Reading a nanobody's grip on an iron-sulfur cluster protein, one mutation at a time

The target is an Fe-S cluster protein from Candidatus Magasanikbacteria bacterium, and its sequence is: MDDILYKEYILELHRNPLHKKVVPNAQMEAKEVNTSCGDEISVQIYSNTQGVIEDIGHQGQGCAISQAAVSLLTDFCLGKSVREVVNITDEEMVTMLGIHISYARKNCALLGLKALQHAITNTTI
The binder is a nanobody of 114 residues, numbered straight along the chain, and it starts as: DVQLQESGGGLVQAGGSLRLSCAASGSLLSMITVGWWRQAPGKEREFVARIIGGALTDLADSVKGRFTISIDSAENTLALQMNRLKPEDTAVYYCFARLFRDYWGQGTQVTVSS

Here is the predicted structure of the unmutated complex.
Amino acid sequence: MDDILYKEYILELHRNPLHKKVVPNAQMEAKEVNTSCGDEISVQIYSNTQGVIEDIGHQGQGCAISQAAVSLLTDFCLGKSVREVVNITDEEMVTMLGIHISYARKNCALLGLKALQHAITNTTI
Amino acid sequence: DVQLQESGGGLVQAGGSLRLSCAASGSLLSMITVGWWRQAPGKEREFVARIIGGALTDLADSVKGRFTISIDSAENTLALQMNRLKPEDTAVYYCFARLFRDYWGQGTQVTVSS
């Protein structure tokens, strides 16, 4: 499939993102910055005592790729365990976007994933 | 607008199999997400299975190993193969697609008798 259709839904996710919000009482949070372009994304997670993610959100700004990626990522993670989502691979994140990502754009696509992983690994579980 | 039409529901004995199908008016491979949710009487609609970006499959824990989701690109249909069905799989099953907004089918009833 050509990039034109995927660009349209990526632009739509930039305009109408999923889960772009503050998460009340989040136990896990982190912020990442892409120093090449100044994109920044924070991720906040609230999990229950069994480690299931009951609420998740992101804030920040960036290119259409980084914002669409974190929208899809947070939607994927809702209802999953913290243990599962910390192991999401770079390849799986790129696959969620459904478009070819050049090497130069890969850091944009992965910014939200890095924030999510750091939110989990940098804090008490 | 995307129109979704489910088929393949019905009554089956526990341990049996059913295959649900969902025909779509738009290309399923072009959607952000396509999948199946279900709703049992008195319960909230719950996630069953989805395909993200046309390739990444995701299944609810309760159906892993029993259900398989696939897209038939030639027929432009989304399928849910349900094996080793249990009474707790009884629900209305809804086809779902996301592109510019969320689209839902009307649902198809699956009833698993013990």
């Amino acid at each position: 499939m050509d990039d034109i259709l995927y660009k349209e839904y990526i632009l739509e996710l930039h305009r109408n993102p999923l889960h772009k919000k503050v998460v009340p009482n989040a136990q896990m949070e982190a912020k990442e910055v892409n120093t090449s372009c100044g994109d920044e994304i924070s991720v906040q997670i609230y999990s229950n005592t069994q480690g299931v993610i009951e609420d998740i959100g992101h804030q920040g700004q960036g290119c259409a790729i980084s914002q669409a990626a974190v929208s899809l990522l947070t939607d994927f993670c809702l209802g999953k365990s913290v243990r599962e989502v910390v192991n999401i691979t770079d390849e799986e994140m790129v696959t969620m976007l459904g478009i070819h990502i050049s090497y130069a754009r890969k850091n944009c696509a992965l910014l939200g994933l890095k924030a999510l992983q750091h939110a989990i690994t940098n804090t008490t579980i | 607008d995307v129109q979704l039409q489910e088929s393949g529901g019905g009554l089956v004995q526990a341990g049996g199999s059913l295959r649900l199908s969902c025909a779509a008016s738009g290309s399923l491979l072009s959607m952000i997400t396509v999948g199946w949710w279900r709703q049992a009487p008195g319960k909230e609609r719950e996630f069953v299975a989805r395909i993200i970006g046309g390739a990444l499959t995701d299944l609810a824990d309760s159906v892993k190993g029993r259900f398989t989701i696939s897209i038939d690109s030639a027929e432009n249909t989304l399928a849910l193969q349900m094996n080793r069905l249990k009474p707790e799989d009884t629900a209305v099953y809804y086809c779902f697609a996301r592109l510019f907004r969320d689209y839902w089918g009307q649902g198809t009833q699956v009833t698993v008798s013990s």

Where does the nanobody sit? It covers a patch built mostly from target helices, with Glu8, Tyr9, Glu12 and Leu13 on one side and Asp75, Phe76, Thr95 and Met96 on the other, and the loop residue Lys80 at the edge. The patch is greasy in the middle and dotted with charge.

In the starting design, Ile32 of CDR1 packs on target Tyr9 and Leu13. In CDR2, Arg50 hydrogen-bonds to the backbone of Phe76, Ile52 packs on Phe76 and Met96, Leu56 packs on Thr95 and Met96, and Asp58 pairs with Lys80. In CDR3, Arg98 pairs with Asp75, Leu99 packs on Tyr9, and Phe100 lies against Glu8 and Glu12. From the framework, Lys64 pairs with Glu84.

All structures and outcomes here are computed, not measured: "binding" always means a prediction. Each round changes the running best, and a mutation is kept only if it is predicted to bind better.

1. Does R98P strengthen or weaken the binder's grip on the target? It weakens it, by a large predicted margin, and the starting design remains the running best. Arg98, in CDR3, forms a salt bridge with target Asp75. Proline has no charge to offer that acid, which probably accounts for much of the loss. The model finds no trustworthy placement for the variant, so its new contacts can't be read.

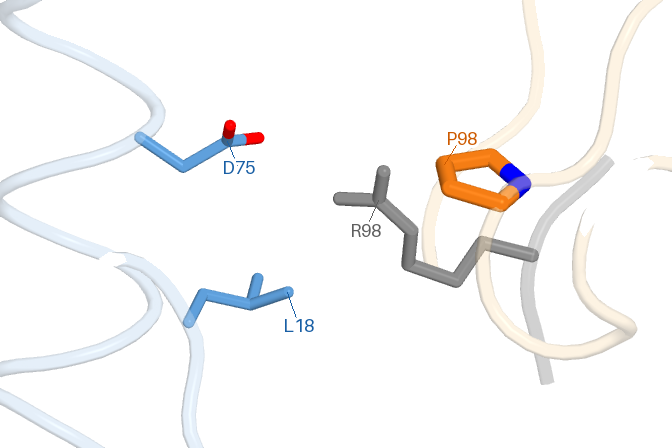
Close-up of R98P near target Leu18 and Asp75, with the old side chain in gray, the new one in orange and the target's residues in blue. In every panel, a dashed line is a polar contact in that particular model; the discussion ignores those that don't recur across predictions.

2. What is the verdict on F100K, also in CDR3? Favorable: binding is predicted to be stronger, and Lys100 enters the running best. Phe100 lies against target Glu8 and Glu12, two acids that offer an aromatic ring little. Lys100 keeps only the contact with Glu12, but its positive charge likely suits this acidic spot better.

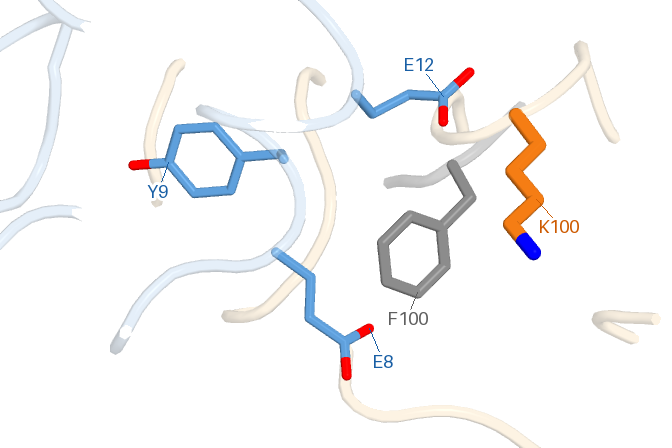
Close-up of F100K beside target Glu8, Tyr9 and Glu12.

3. Is binding enhanced by D58Y, in CDR2? No, it is predicted to be greatly diminished, and the running best stands. Asp58 touches target Phe76 and forms a salt bridge with Lys80. Tyrosine could still offer a ring to Phe76, but it carries no negative charge for the lysine, a likely reason for the drop. The variant's own pose is too uncertain to interpret.

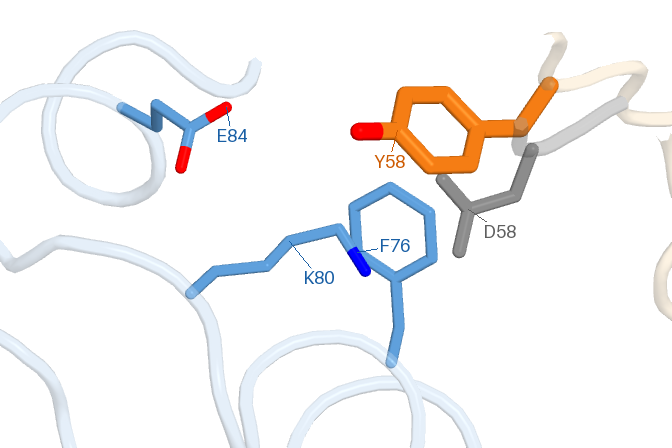
Close-up of D58Y, with target Phe76, Lys80 and Glu84 drawn.

4. Does G53E, in CDR2, tighten the hold on the target or loosen it? It loosens it, and the predicted loss is large, so Gly53 stays. Glycine makes only light contact here, with target Lys7, Tyr9, Met96 and Gly98. A long, charged side chain probably has trouble fitting into such close quarters, even with a lysine nearby. Again the model offers no reliable pose.

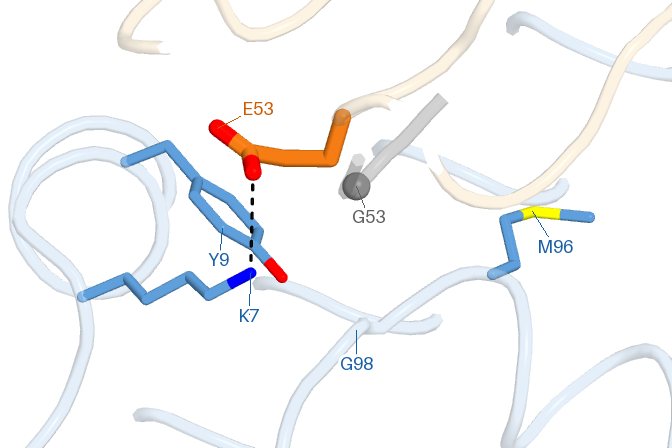
Close-up of G53E among target Lys7, Tyr9, Met96 and Gly98.

5. And the verdict on I32V, in CDR1? Unfavorable: binding is predicted to be weaker, and Ile32 is retained. Isoleucine packs on target Tyr9 and Leu13, and so does the slightly smaller valine. The listed contacts are the same before and after, so they don't explain the result.

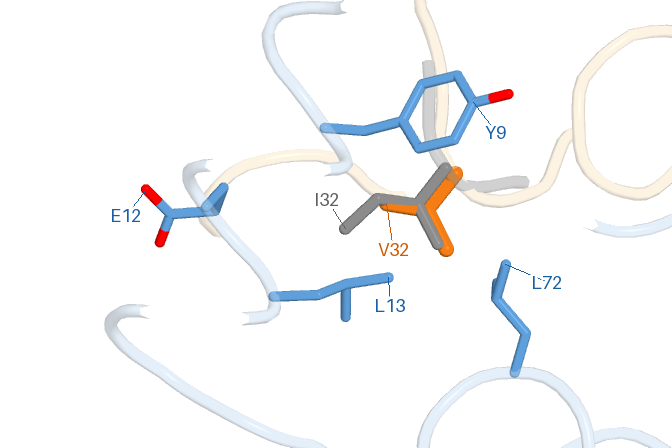
Close-up of I32V with target Tyr9, Glu12, Leu13 and Leu72.

6. Is the grip improved by S30L, two positions earlier in CDR1? No, it is predicted to be essentially unaltered, and the running best keeps its serine. Ser30 only grazes target Tyr9. Leu30 grazes Glu8 as well, but gains no firm contact with either, which fits the lack of change.

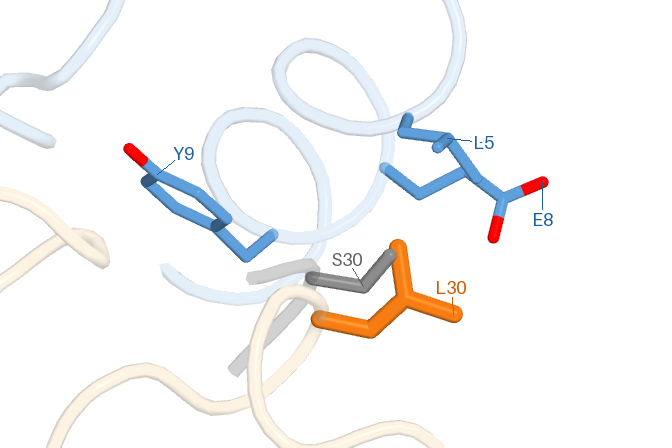
Close-up of S30L near target Leu5, Glu8 and Tyr9.

7. Would R50E, at the start of CDR2, strengthen or weaken the binder's hold? It weakens it, with a large predicted loss, and Arg50 remains. In the running best at this point, the arginine has only slight contact with target Asp75 and Phe76. Glutamate brings a negative charge towards Asp75, and repulsion between the two is a plausible cause. No dependable pose comes out of the model.

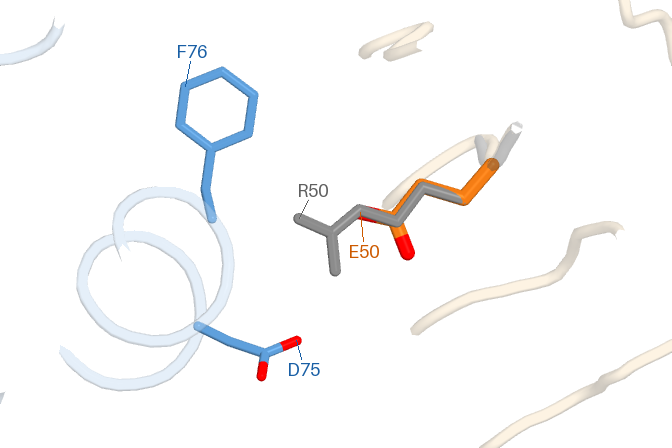
Close-up of R50E beside target Asp75 and Phe76.

8. What about I32L, a second mutation at the CDR1 isoleucine? The verdict is unfavorable: weaker predicted binding, and no change to the running best. Leucine is as large and as greasy as isoleucine, differing only in where it branches, and it still packs on target Tyr9 and Leu13. The contacts once more leave the result unexplained, though this spot now looks sensitive to small changes of shape.

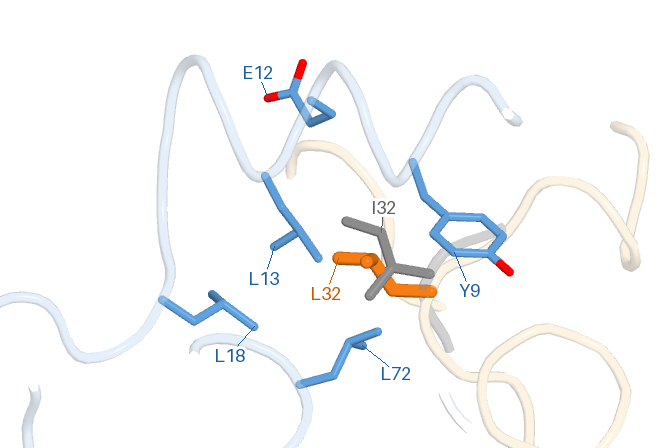
Close-up of I32L with target Tyr9, Glu12, Leu13, Leu18 and Leu72.

9. Is binding enhanced when Asp58 is trimmed back by D58A? No, it is much diminished in the prediction, and the aspartate stays. Alanine is small enough to avoid any crowding, yet it cannot pair with target Lys80 and has little surface to lay on Phe76. The missing charge is the likely culprit, as it may be for tyrosine at this position. The model has no confident placement to show.

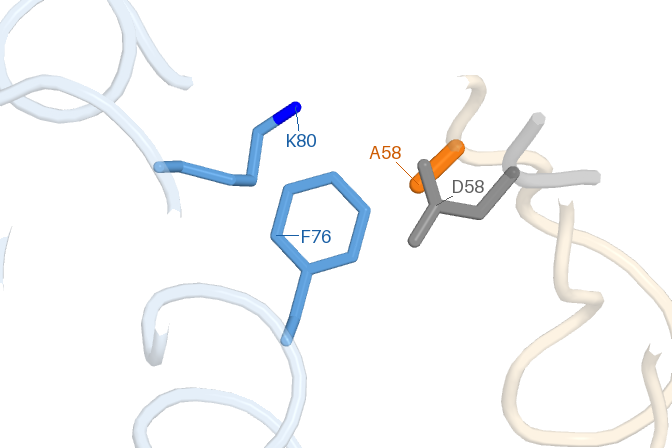
Close-up of D58A with target Phe76 and Lys80.

10. Does L56F, in CDR2, strengthen the grip or weaken it? It strengthens it, according to the prediction, and Phe56 joins Lys100 in the running best. Leu56 packs on target Phe76, Thr95 and Met96. The larger, aromatic Phe56 keeps all three and reaches Glu92 too, and this wider contact probably helps. Nearby, Arg50 now packs on Phe76, and the backbone of Gly53 hydrogen-bonds to Tyr9.

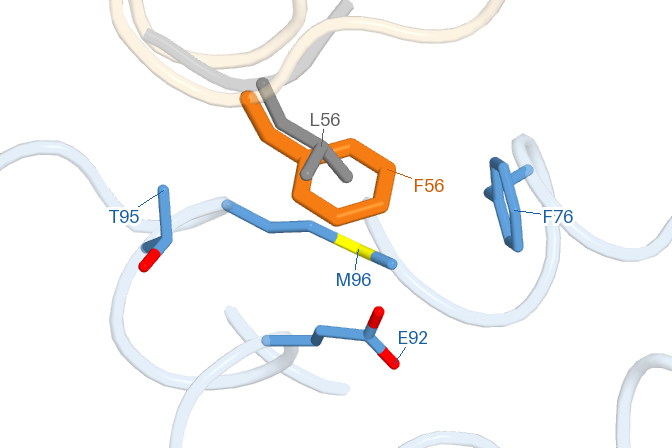
Close-up of L56F against target Phe76, Glu92, Thr95 and Met96.

11. What is the verdict on L29S, in CDR1? Indifferent: no real change is predicted, and Leu29 stays. The leucine brushes past target Lys7 and Tyr9, and the serine does the same. A residue at the rim of the interface, with so little contact to lose, can plausibly turn from greasy to polar at no cost.

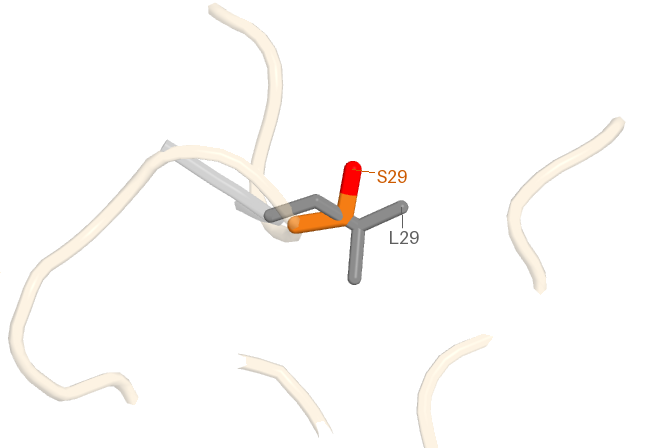
Close-up of L29S, with no target residue near enough to be drawn.

12. Is binding enhanced by G53S, at the glycine of CDR2? Yes, it is predicted to be enhanced, and Ser53 joins the running best. Gly53 offers only its backbone, which hydrogen-bonds to target Tyr9. Serine's side chain hydrogen-bonds to the backbone of Met96 and packs on Tyr9. A small polar group seems to suit this tight spot, where the bulky, charged glutamate does not.

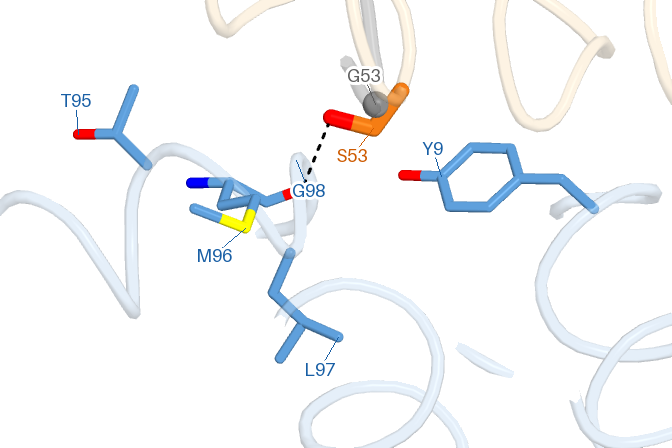
Close-up of G53S with target Tyr9, Thr95, Met96, Leu97 and Gly98.

13. Does K100L, in CDR3, improve the hold or weaken it? It weakens it, the prediction says, and Lys100 remains. The lysine lies against target Glu12, though it also sits near Arg15, a like charge. Leucine escapes that repulsion and still packs on Glu12, but it gives the acid no charge or polar partner, which likely costs more. Arg98 picks up contact with Leu18, without rescuing the variant.

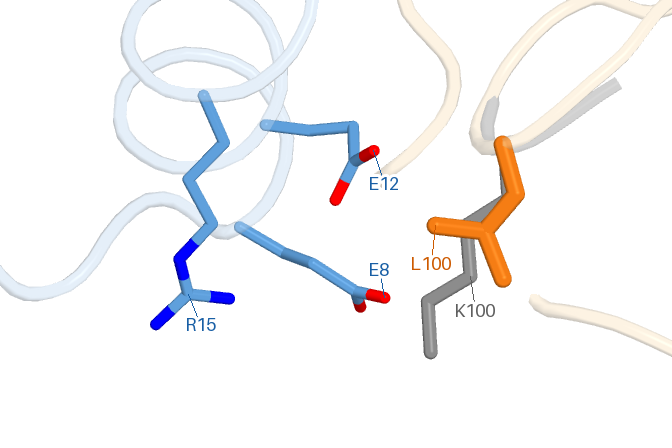
Close-up of K100L with target Glu8, Glu12 and Arg15.

14. What verdict falls on D58E, which keeps the negative charge in CDR2? Unfavorable: binding is predicted to be weaker, and Asp58 holds its place. Glutamate still packs on target Phe76 and still pairs with Lys80. But it is one carbon longer, and Arg50 loses its hydrogen bond to the backbone of Phe76. The extra length may be disturbing its neighbor.

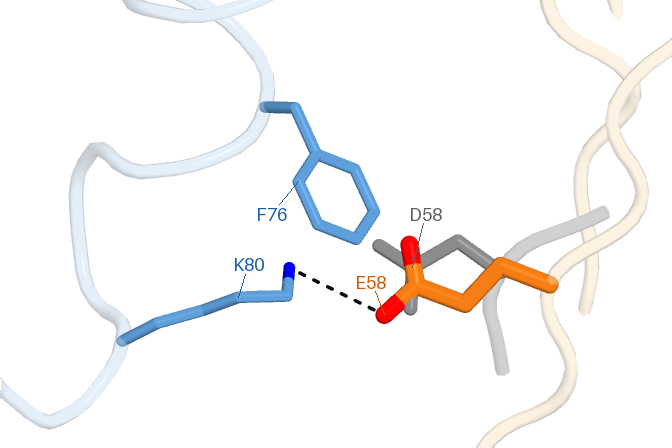
Close-up of D58E beside target Phe76 and Lys80.

15. Is binding enhanced by L29P, back in CDR1? No, it is essentially unaltered in the prediction, and the running best doesn't change. Leu29 has only a glancing contact with target Tyr9, and Pro29 has the same. As with serine, there is little here for a mutation to gain or lose.

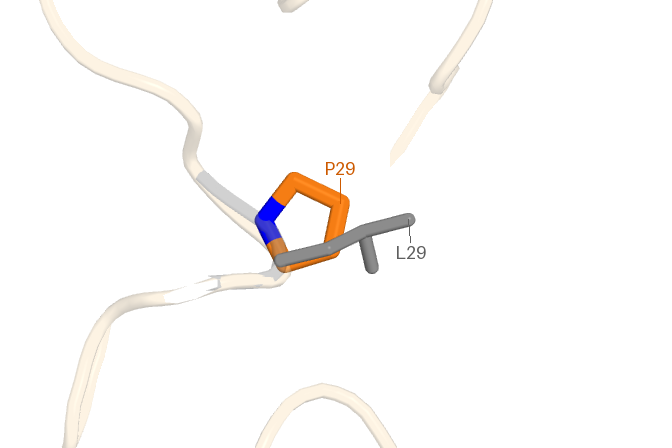
Close-up of L29P, with no target residue near enough to be drawn.

16. Does K100H strengthen or weaken the grip? Neither: the predicted binding is about the same, so Lys100 is kept. Lysine packs on target Glu12 with Arg15 close by. Histidine packs on Glu12 too and adds a hydrogen bond to it. It seems that a polar partner for the glutamate can stand in for lysine here, as leucine does not.

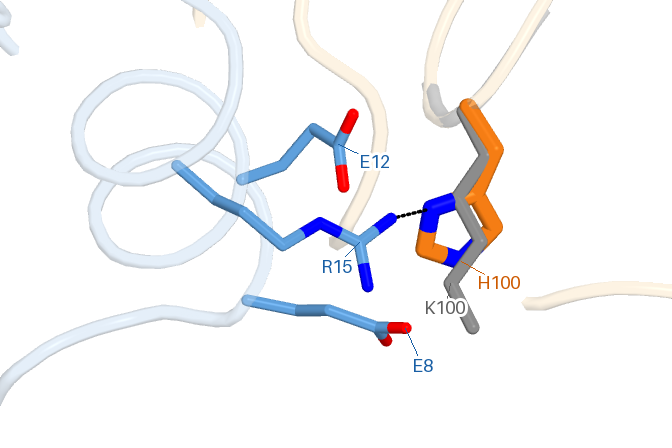
Close-up of K100H with target Glu8, Glu12 and Arg15.

17. And F56L, which puts the original leucine back in CDR2? The verdict is unfavorable, with weaker predicted binding, and Phe56 stays. Leucine still packs on target Phe76, Thr95 and Met96 but lets go of Glu92, and neighboring Ile52 loses its contact with Met96. The smaller side chain probably covers less of the target, which agrees with the gain seen when phenylalanine came in.

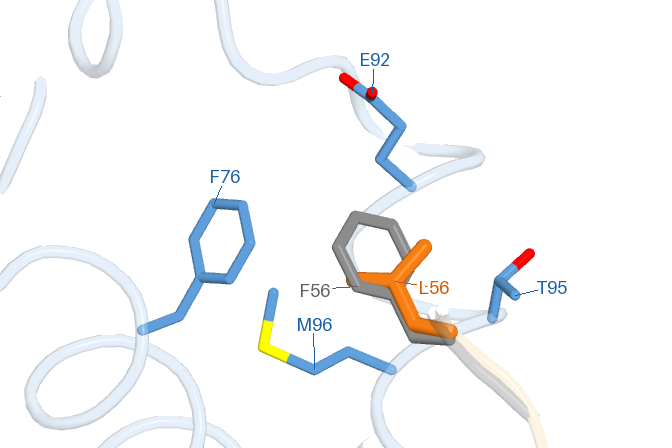
Close-up of F56L against target Phe76, Glu92, Thr95 and Met96.

18. Is binding enhanced by I52V, in CDR2? No, it is predicted to be diminished, and Ile52 remains. Isoleucine packs on both target Phe76 and Met96, while the shorter valine keeps only Met96. That lost contact is a likely reason. Ile32 gains contact with Leu18, but this does not make up the difference.

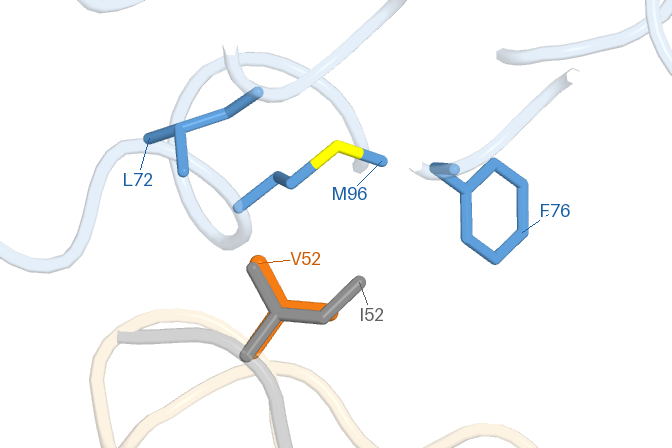
Close-up of I52V with target Leu72, Phe76 and Met96.

19. Does M31R, in CDR1, strengthen the binder's grip or weaken it? It weakens it, by a large predicted margin, and the running best stands. Met31 only skims target Tyr9. Arg31 packs on Leu5, and Arg98 gains contacts with Leu18 and Asp75, but Ile32 loses Leu13, Ser53 loses its packing on Tyr9, and Leu99 loses Glu8. The bulky, charged newcomer appears to disturb better-placed neighbors.

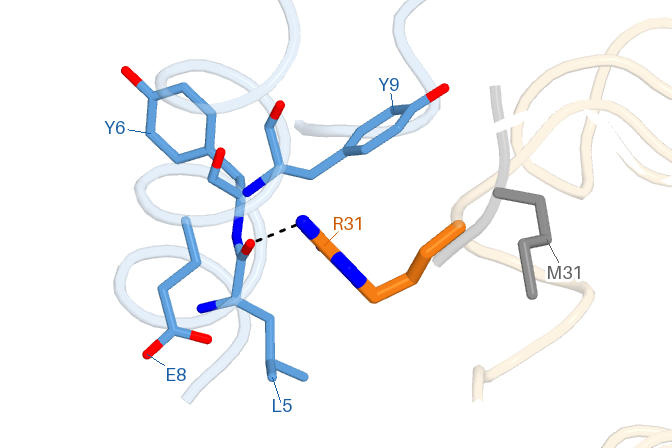
Close-up of M31R near target Leu5, Tyr6, Glu8 and Tyr9.

The overall best is therefore the design that carries F100K, L56F and G53S, predicted to bind far more strongly than the start: DVQLQESGGGLVQAGGSLRLSCAASGSLLSMITVGWWRQAPGKEREFVARIISGAFTDLADSVKGRFTISIDSAENTLALQMNRLKPEDTAVYYCFARLKRDYWGQGTQVTVSS

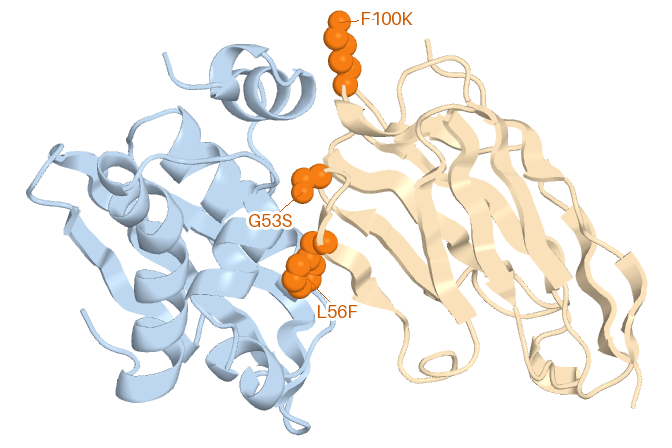
The whole final complex, with the target in pale blue, the binder in pale orange and the side chains that differ from the start as orange spheres.

What, then, does this target want from a binder? Around target Phe76 and Met96, the predictions favor a broad, greasy surface: phenylalanine rather than leucine at 56, and isoleucine rather than valine at 52. At 32, against Tyr9 and Leu13, they favor isoleucine over both valine and leucine, for reasons the contacts don't show.

Charge has to match its partner. The predictions favor aspartate at 58, facing Lys80; glutamate keeps the pairing but still ranks lower, so length matters too. They favor arginine at 98, facing Asp75, and at 50, where glutamate fares badly, though each was tested with only one replacement. At 100, beside Glu12, lysine and histidine do about equally well, and both phenylalanine and leucine do worse than lysine.

Position 53 favors a small side chain that can hydrogen-bond, so serine suits it and glutamate does not. Positions 29 and 30 tolerate the changes tried, and offer little to gain. Position 31 also touches the target only lightly, yet arginine there is predicted to be costly: light contact is no promise of freedom. What to avoid, then, is bulk in the tight spots, a lost or reversed charge opposite Lys80 or Asp75, and any trimming of the greasy center.